The target was a TonB-dependent receptor-like beta-barrel domain-containing protein from a Bacteroidota bacterium.

Target sequence: MKGLNLSLAYTFSDFVYETYSAITIEVDNEGNITEEEKDFAGNIVPSVPKNNFYLALSYAYPFHRNVSGFIKFSYMGVSGLWVDDANSDKTSAYNLLNSVMGFDMQFGKFNILVSGSMNNMLDVVYVGFTNTNSSDRRFYEAGGPRNYFASLKLGYRF

Starting minibinder: GGTLNIELYIFYDEREGKLSIALFILLQYDDDDDGKELQQQVEQQKQQFLQEHNQEDPEDIFRSHQ

The predicted pose of the binder on its target:
Amino acid sequence: MKGLNLSLAYTFSDFVYETYSAITIEVDNEGNITEEEKDFAGNIVPSVPKNNFYLALSYAYPFHRNVSGFIKFSYMGVSGLWVDDANSDKTSAYNLLNSVMGFDMQFGKFNILVSGSMNNMLDVVYVGFTNTNSSDRRFYEAGGPRNYFASLKLGYRF
Amino acid sequence: GGTLNIELYIFYDEREGKLSIALFILLQYDDDDDGKELQQQVEQQKQQFLQEHNQEDPEDIFRSHQ
């Protein structure tokens, strides 16, 4: 079907440290400095989701010889991921649904493209970005809530 | 001859009340060699705005069907 596009992507990532050790430095209540070797072998590599799935369906239709429209829906599913080499905390899995529609119009010397989008349509609370191995333990940055985007592009040839 | 291009973008995040608006205007005459450099600068700023708000350029979606 000429007006319909399907896009699909899936990744599976099973990354585990085989050998990895790091030196930590600790200061006790009396100011004494100690070094401790920590072994992360066997832990899952952080900031990489095990499953990542993307599906998009889009459709374009020529309403008139000068006017075309499009609509797109997309889905993204992401499994939870670990935030540090110690595997001390894990994010929750999340699902995002997005939509966009628009029109492209040509009238003589004018061209117009208008669109509107709604992202995170279900207003899911999720962790969208991680600060791997944060020294102050701020590993999480929230993903964007439901939001709207509008675009108008106007061109004129003279 | 020449071209006039106007692009308006509006982003709204209702939970945080964040509103962002960007307007890009580019006027080019056919014999203006300096217009190409300005066009690249405007395009860079536009892409930066789209990336900052995690938005796909609507023109790319439409052109995927042509």

Nothing was tested at the bench, so all structures and effects on binding are computed predictions.

## Variant 1

The binder received L4K, F49P and E59D. In its first strand, Leu4 had paired backbones with target Tyr156. In its helices, Phe49 had grazed target Phe149, while Glu59 had rested on target Leu113 and formed a salt bridge with Lys153.

Predicted affinity fell sharply, and the starting design remained the current lead. The variant could not be placed reliably on the target. Proline tends to break helices, making F49P a plausible cause, though not an isolated one.

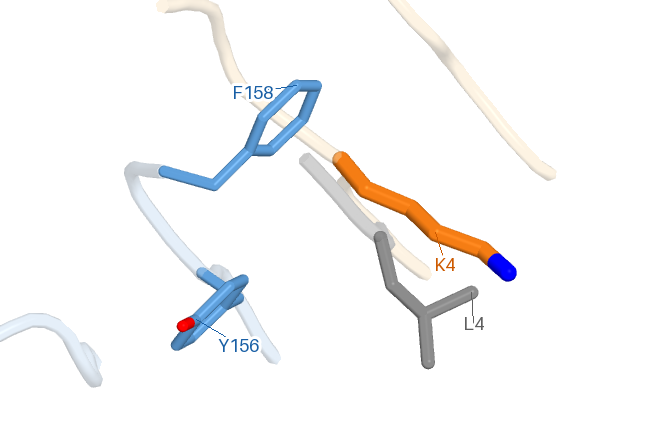
L4K near target Tyr156 and Phe158, with the old side chain in gray, the new one in orange and target residues in blue. The close-ups each come from a single predicted structure, whose polar contacts are dashed; some don't hold up in repeat predictions, and the text doesn't count them.

## Variant 2

L27F changed a second-strand residue that lay against target Phe158, and L50V shortened a first-helix residue that lay against target Phe149.

The variant ranked lower and was dropped. Phe27 kept its contact, but Val50 hardly reached Phe149. Valine's shorter reach and poorer fit in helices may both have contributed.

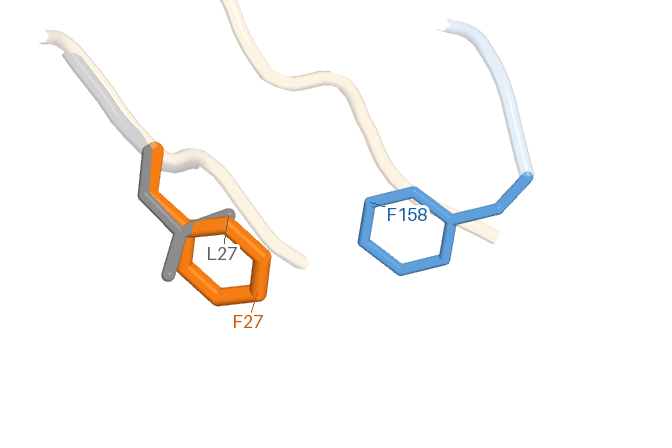
L27F beside target Phe158.

## Variant 3

This variant combined I6W, R15V and F62R. Binder Ile6 had paired backbones with target Leu154. Loop residue Arg15 had touched target Pro145 and held Asp123 by a salt bridge and a hydrogen bond to its backbone. Phe62, in the second helix, had sat against target Ser68, Phe70 and Asp104.

Predicted binding was essentially unchanged, so the lead stood. Trp6 added packing on Leu154, and Val15 kept only Pro145. Arg62 left Ser68 and Phe70 for contact with Leu113 and a salt bridge to Asp104. Gains and losses may have cancelled.

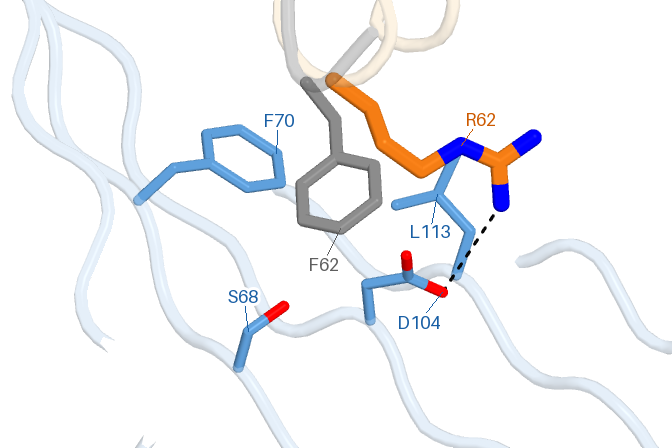
F62R with target Ser68, Phe70, Asp104 and Leu113.

## Variant 4

The mutations were E7D, F11Y and H65N. On the binder's first strand, Glu7 had formed a salt bridge with target Lys153, and Phe11 had covered target Asn147 and Phe149. His65, in the second helix, had contacted target Gly3 to Asn5 and Ser58 to Ala60.

Predicted affinity rose, and this became the current lead. Asp7 touched Lys153 without the salt bridge, and Tyr11 kept only Asn147. Asn65 still hydrogen-bonded to target Asn5 and Ser58, over a smaller footprint. Binder Pro58 gained contact with Phe149, so the helix may have settled better, but the contacts did not clearly explain the gain.

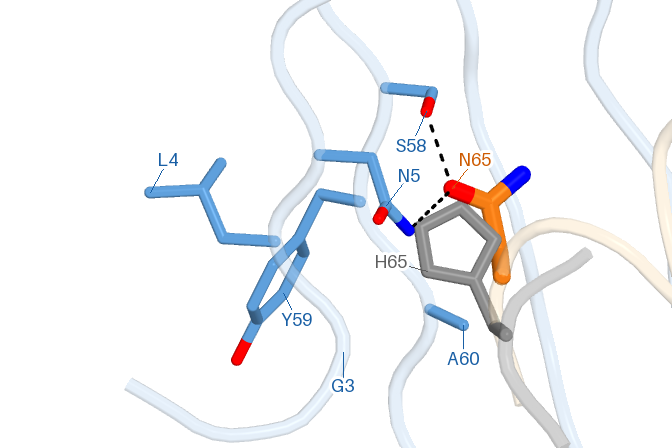
H65N among target Gly3, Leu4, Asn5, Ser58, Tyr59 and Ala60.

## Variant 5

I10L and R15K were both conservative swaps. Binder Ile10 had made backbone hydrogen bonds with target Ala150, and Arg15 had engaged target Asp123 and Pro145.

The variant ranked level with the current lead and was not kept. Leu10 preserved the pairing and added side-chain contact with Ala150, while Lys15 lost the salt bridge to Asp123. That bridge again looked dispensable.

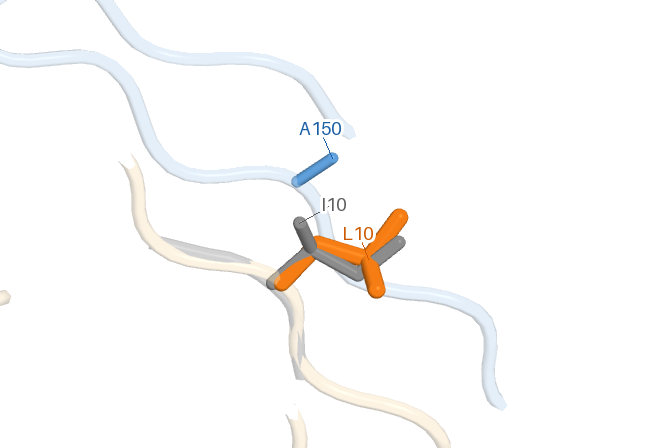
I10L next to target Ala150.

## Variant 6

D13Y and E14L replaced two acids where the binder's first strand ran into a loop. Asp13 had touched target Pro145. Glu14 had made backbone hydrogen bonding and a salt bridge with target Arg146, and had both hydrogen-bonded to and rested on Tyr148.

Predicted binding was greatly reduced, and both mutations were discarded. Tyr13 reached Pro145 and Asn147, but Leu14 had no lasting hold on the target. Aspartate often stabilizes turns, so losing it may have distorted this end of the strand.

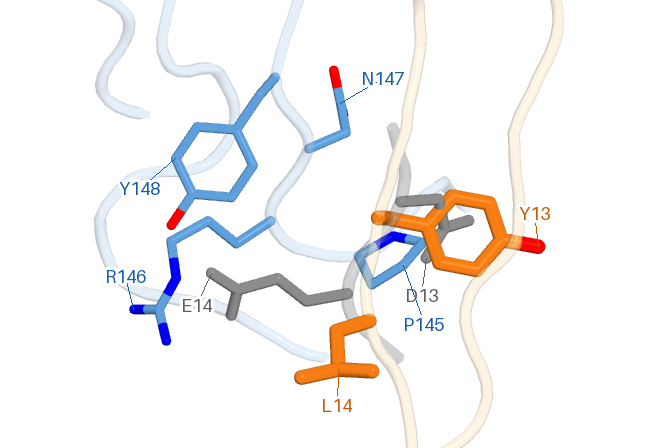
D13Y and E14L with target Pro145, Arg146, Asn147 and Tyr148.

## Variant 7

Next came G1E, N5I and D13V. Gly1, at the binder's tip, had brushed target Phe158. Binder Asn5 had lain loosely beside target Lys153 to Gly155, and Asp13 against Pro145.

This variant ranked far lower, leaving the lead in place. No dependable bound structure emerged. It shared the loss of Asp13 with the previous variant, a suggestive link, although the other mutations could have contributed.

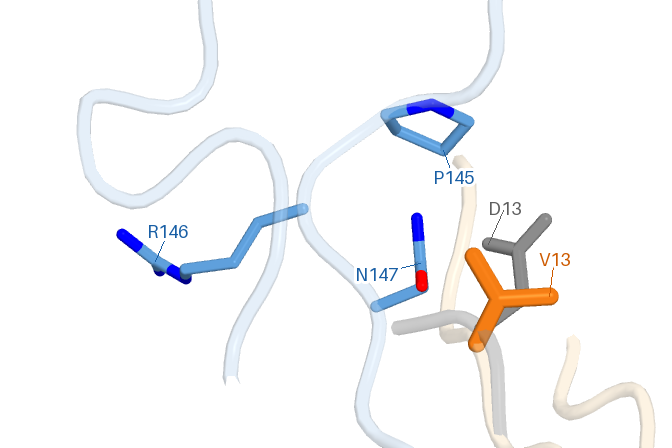
D13V near target Pro145, Arg146 and Asn147.

## Variant 8

Y12V and D13M altered the end of the binder's first strand. Tyr12 had met target Tyr148 through both backbone and side chain, and Asp13 had touched Pro145.

Predicted affinity dropped steeply, and the pair was rejected. Val12 kept only the backbone pairing, while Met13 touched Pro145 and Asn147. Binder Glu14, though not mutated, lost its bonds to Arg146 and Tyr148, suggesting that the loop had shifted.

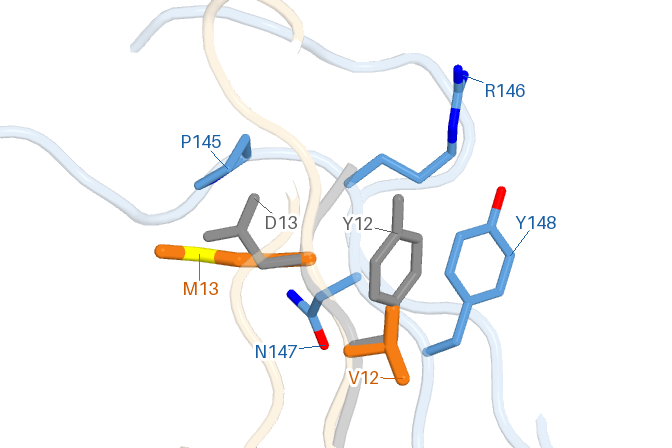
D13M and Y12V with target Pro145, Arg146, Asn147 and Tyr148.

## Variant 9

The binder took L8I, Q55W and F62M. Leu8 had paired backbones with target Leu152. Gln55, in the loop between the helices, had hydrogen-bonded to target Asn119 and Asn147 and touched Phe149. Phe62 had rested on target Ser68, Phe70 and Asp104.

The variant ranked much lower and was set aside. Ile8 added packing on Leu152, and Met62 lost Ser68. Trp55 spread onto target Ser117 and Tyr148 but gave up the hydrogen bond to Asn119. Elsewhere, binder Pro58 left Phe149 and Glu59 lost its salt bridge to Lys153, which binder Asp57 picked up. The second helix may have shifted, but no single mutation could be blamed.

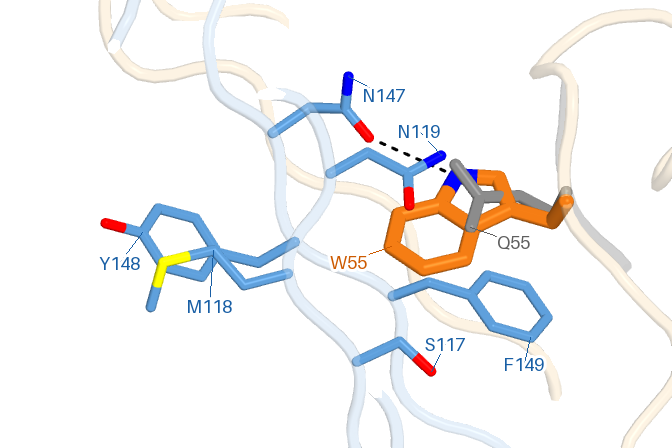
Q55W with target Ser117, Met118, Asn119, Asn147, Tyr148 and Phe149.

## Variant 10

Y12L, E14P and E56Y were tried together. Binder Tyr12 had lain against target Tyr148, Glu14 had bonded to Arg146 and Tyr148, and loop residue Glu56 had formed a salt bridge with target Lys72.

Predicted binding stayed about the same, as did the lead. Leu12 and Pro14 both touched Tyr148, while Tyr56 only skimmed Phe149. Since both salt bridges and Glu14's hydrogen bonds vanished at little net cost, Asp13 looked a likelier cause than Glu14 of the earlier losses here.

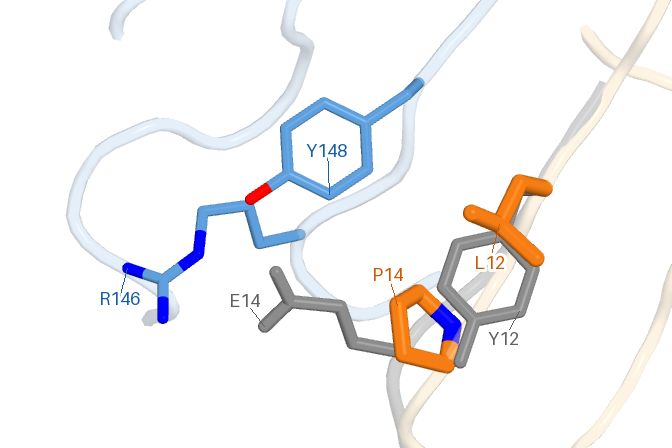
E14P and Y12L beside target Arg146 and Tyr148.

## Variant 11

I10K and Y11H changed neighbors in the binder's first strand. Ile10 had paired backbones with target Ala150, and Tyr11 had touched target Asn147.

Predicted affinity fell, and neither was retained. Lys10 maintained the pairing, and His11 added a hydrogen bond to Asn147 and contact with Phe149. The contacts did not account for the decline. One possibility was that a charge suited the nonpolar surface around Ala150 less well than isoleucine or leucine.

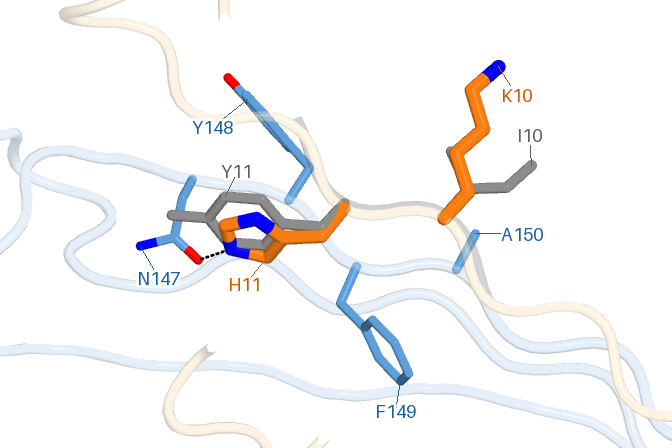
Y11H and I10K with target Asn147, Tyr148, Phe149 and Ala150.

## Variant 12

L4F enlarged the binder residue paired with target Tyr156, and D13E lengthened the acid touching target Pro145.

The result ranked far below the current lead and was discarded. Phe4 kept its backbone pairing and Glu13 added contact with Asn147, but Glu14 lost its bonds to Arg146 and Tyr148, just as it had beside Met13. Charge alone therefore seemed insufficient at position 13, where aspartate's short side chain may have set the loop's shape.

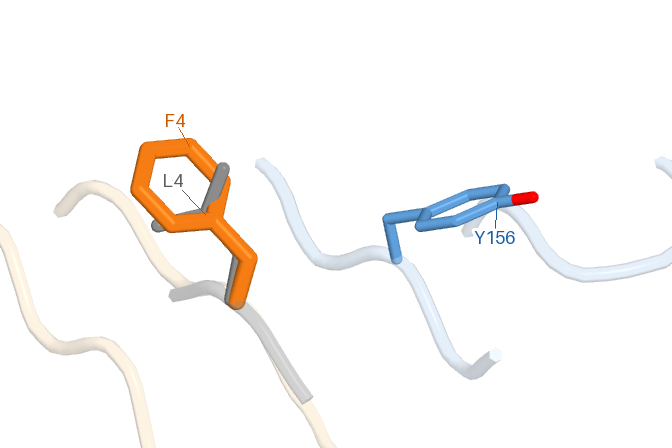
L4F beside target Tyr156.

## Variant 13

N5D and N65S replaced two binder asparagines. The first had been in light contact with target Lys153 to Gly155. The second had hydrogen-bonded to target Asn5 and Ser58 and touched Ala60.

Predicted binding improved, making this the current lead. Asp5 still only grazed the target, although its charge could complement Lys153. Ser65 made just a backbone hydrogen bond to target Asn5, while binder Phe62 gained contact with Leu113. A smaller residue at 65 may have let the helix sit more comfortably.

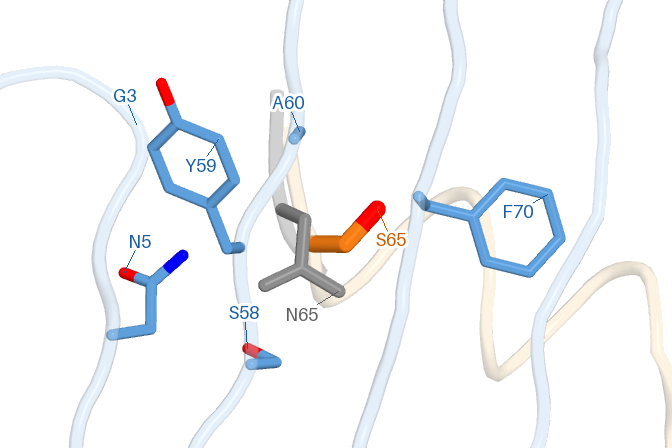
N65S with target Gly3, Asn5, Ser58, Tyr59, Ala60 and Phe70.

## Variant 14

T3S trimmed a first-strand residue touching target Arg157. V42I enlarged a first-helix residue with no consistent target contact.

The ranking hardly moved, and the lead was retained. Ser3 still touched Arg157 and Ile42 stayed off the interface, so neither methyl group appeared to matter much.

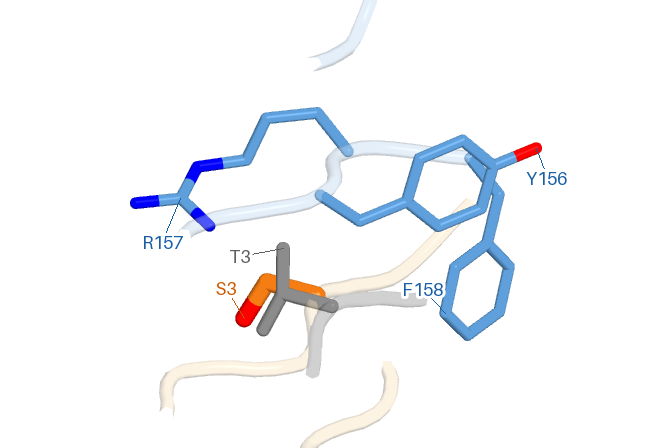
T3S near target Tyr156, Arg157 and Phe158.

## Variant 15

The mutations were L27K and I61V. Binder Leu27 had lain against target Phe158, and Ile61, in the second helix, against target Phe70 and Val100.

Predicted affinity rose, and the variant took over as the current lead. Lys27 still rested on Phe158, as lysine's long aliphatic stem allows. Val61 kept both contacts and also touched target Lys72, perhaps because the smaller residue fitted more closely. The two contributions could not be separated.

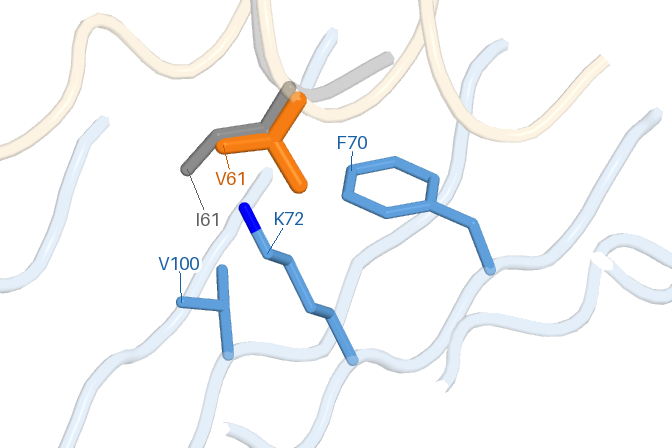
I61V with target Phe70, Lys72 and Val100.

## Variant 16

Y12V was paired with Q28L. Binder Tyr12 had contacted target Tyr148 by backbone and side chain, and second-strand Gln28 had brushed target Phe158.

Predicted binding was effectively unchanged, and neither was adopted. Val12 kept only the backbone pairing, and Leu28 remained marginal. Tolerance of Y12V here, albeit in a later lead, pointed to D13M as the main problem in variant 8.

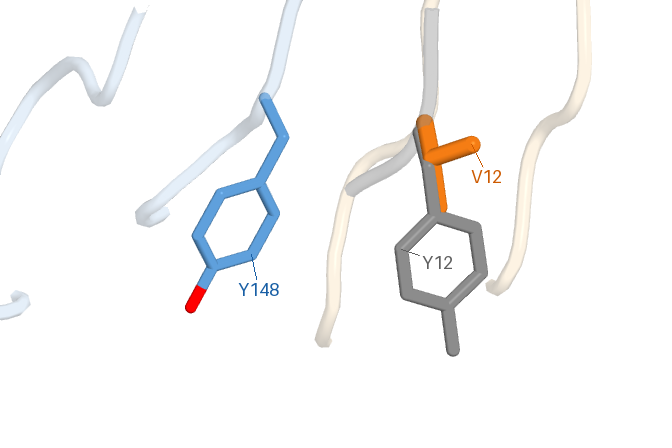
Y12V beside target Tyr148.

## Variant 17

E14W and Q55Y put aromatic rings into two binder loops. Glu14 had engaged target Arg146 and Tyr148, and Gln55 had contacted target Asn119, Asn147 and Phe149.

The variant ranked alongside the current lead without displacing it. Trp14 scarcely met Tyr148. Tyr55 added packing on target Ser117 and, unlike the earlier tryptophan, hydrogen-bonded to both asparagines. Position 55 thus seemed able to accept a large ring.

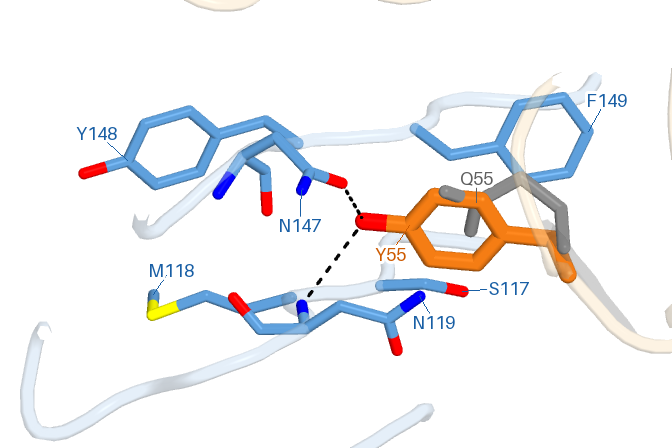
Q55Y with target Ser117, Met118, Asn119, Asn147, Tyr148 and Phe149.

## Variant 18

D5N and R15S each removed a binder charge. In the current lead, Asp5 had formed a salt bridge with target Lys153, and Arg15 had bridged to target Asp123 and touched Pro145.

Predicted affinity held steady, and the lead was kept. Both salt bridges disappeared, leaving Asn5 loosely placed and Ser15 on Pro145. This hinted that N65S had mattered more than N5D in variant 13.

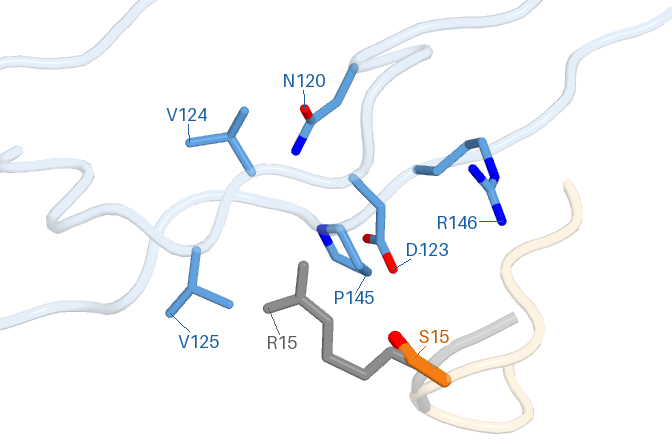
R15S with target Asn120, Asp123, Val124, Val125, Pro145 and Arg146.

## Final design

Variant 15 was the best overall and ranked far higher than the start, with a confidently predicted interface. It carried N5D, E7D, F11Y, L27K, I61V and H65S.

Final sequence: GGTLDIDLYIYYDEREGKLSIALFILKQYDDDDDGKELQQQVEQQKQQFLQEHNQEDPEDVFRSSQ

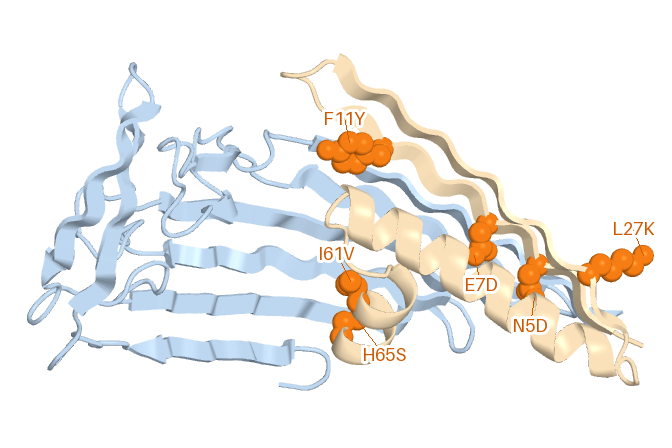
The final complex, with the target in pale blue, the binder in pale orange and side chains that differ from the start as orange spheres.

## What the predictions favored

The interface rested on backbone pairing between the binder's even positions from 2 to 12 and the target strand from Phe158 to Tyr148. The predictions favored nonpolar side chains along it, with some freedom of size at 6 and 12. Acids at 5 and 7 and Glu59 complemented target Lys153, and binder Tyr11, Phe49, Leu50 and Pro58 covered target Asn147 and Phe149.

In the second helix, the predictions favored small residues: valine at 61 against target Phe70, Lys72 and Val100, and serine at 65 near target Asn5, with Phe62 packing between them. Position 55 suited glutamine or tyrosine, which hydrogen-bonded to target Asn119 and Asn147, and position 27 accepted lysine against Phe158. Salt bridges from binder positions 5, 14, 15 and 56 appeared optional.

The clearest change to avoid was replacing binder Asp13: every variant that did so ranked far lower, although each carried other mutations too. On weaker evidence, the predictions also argued against proline at 49, valine at 50, lysine at 10, replacing Leu4, and combining L8I, Q55W and F62M.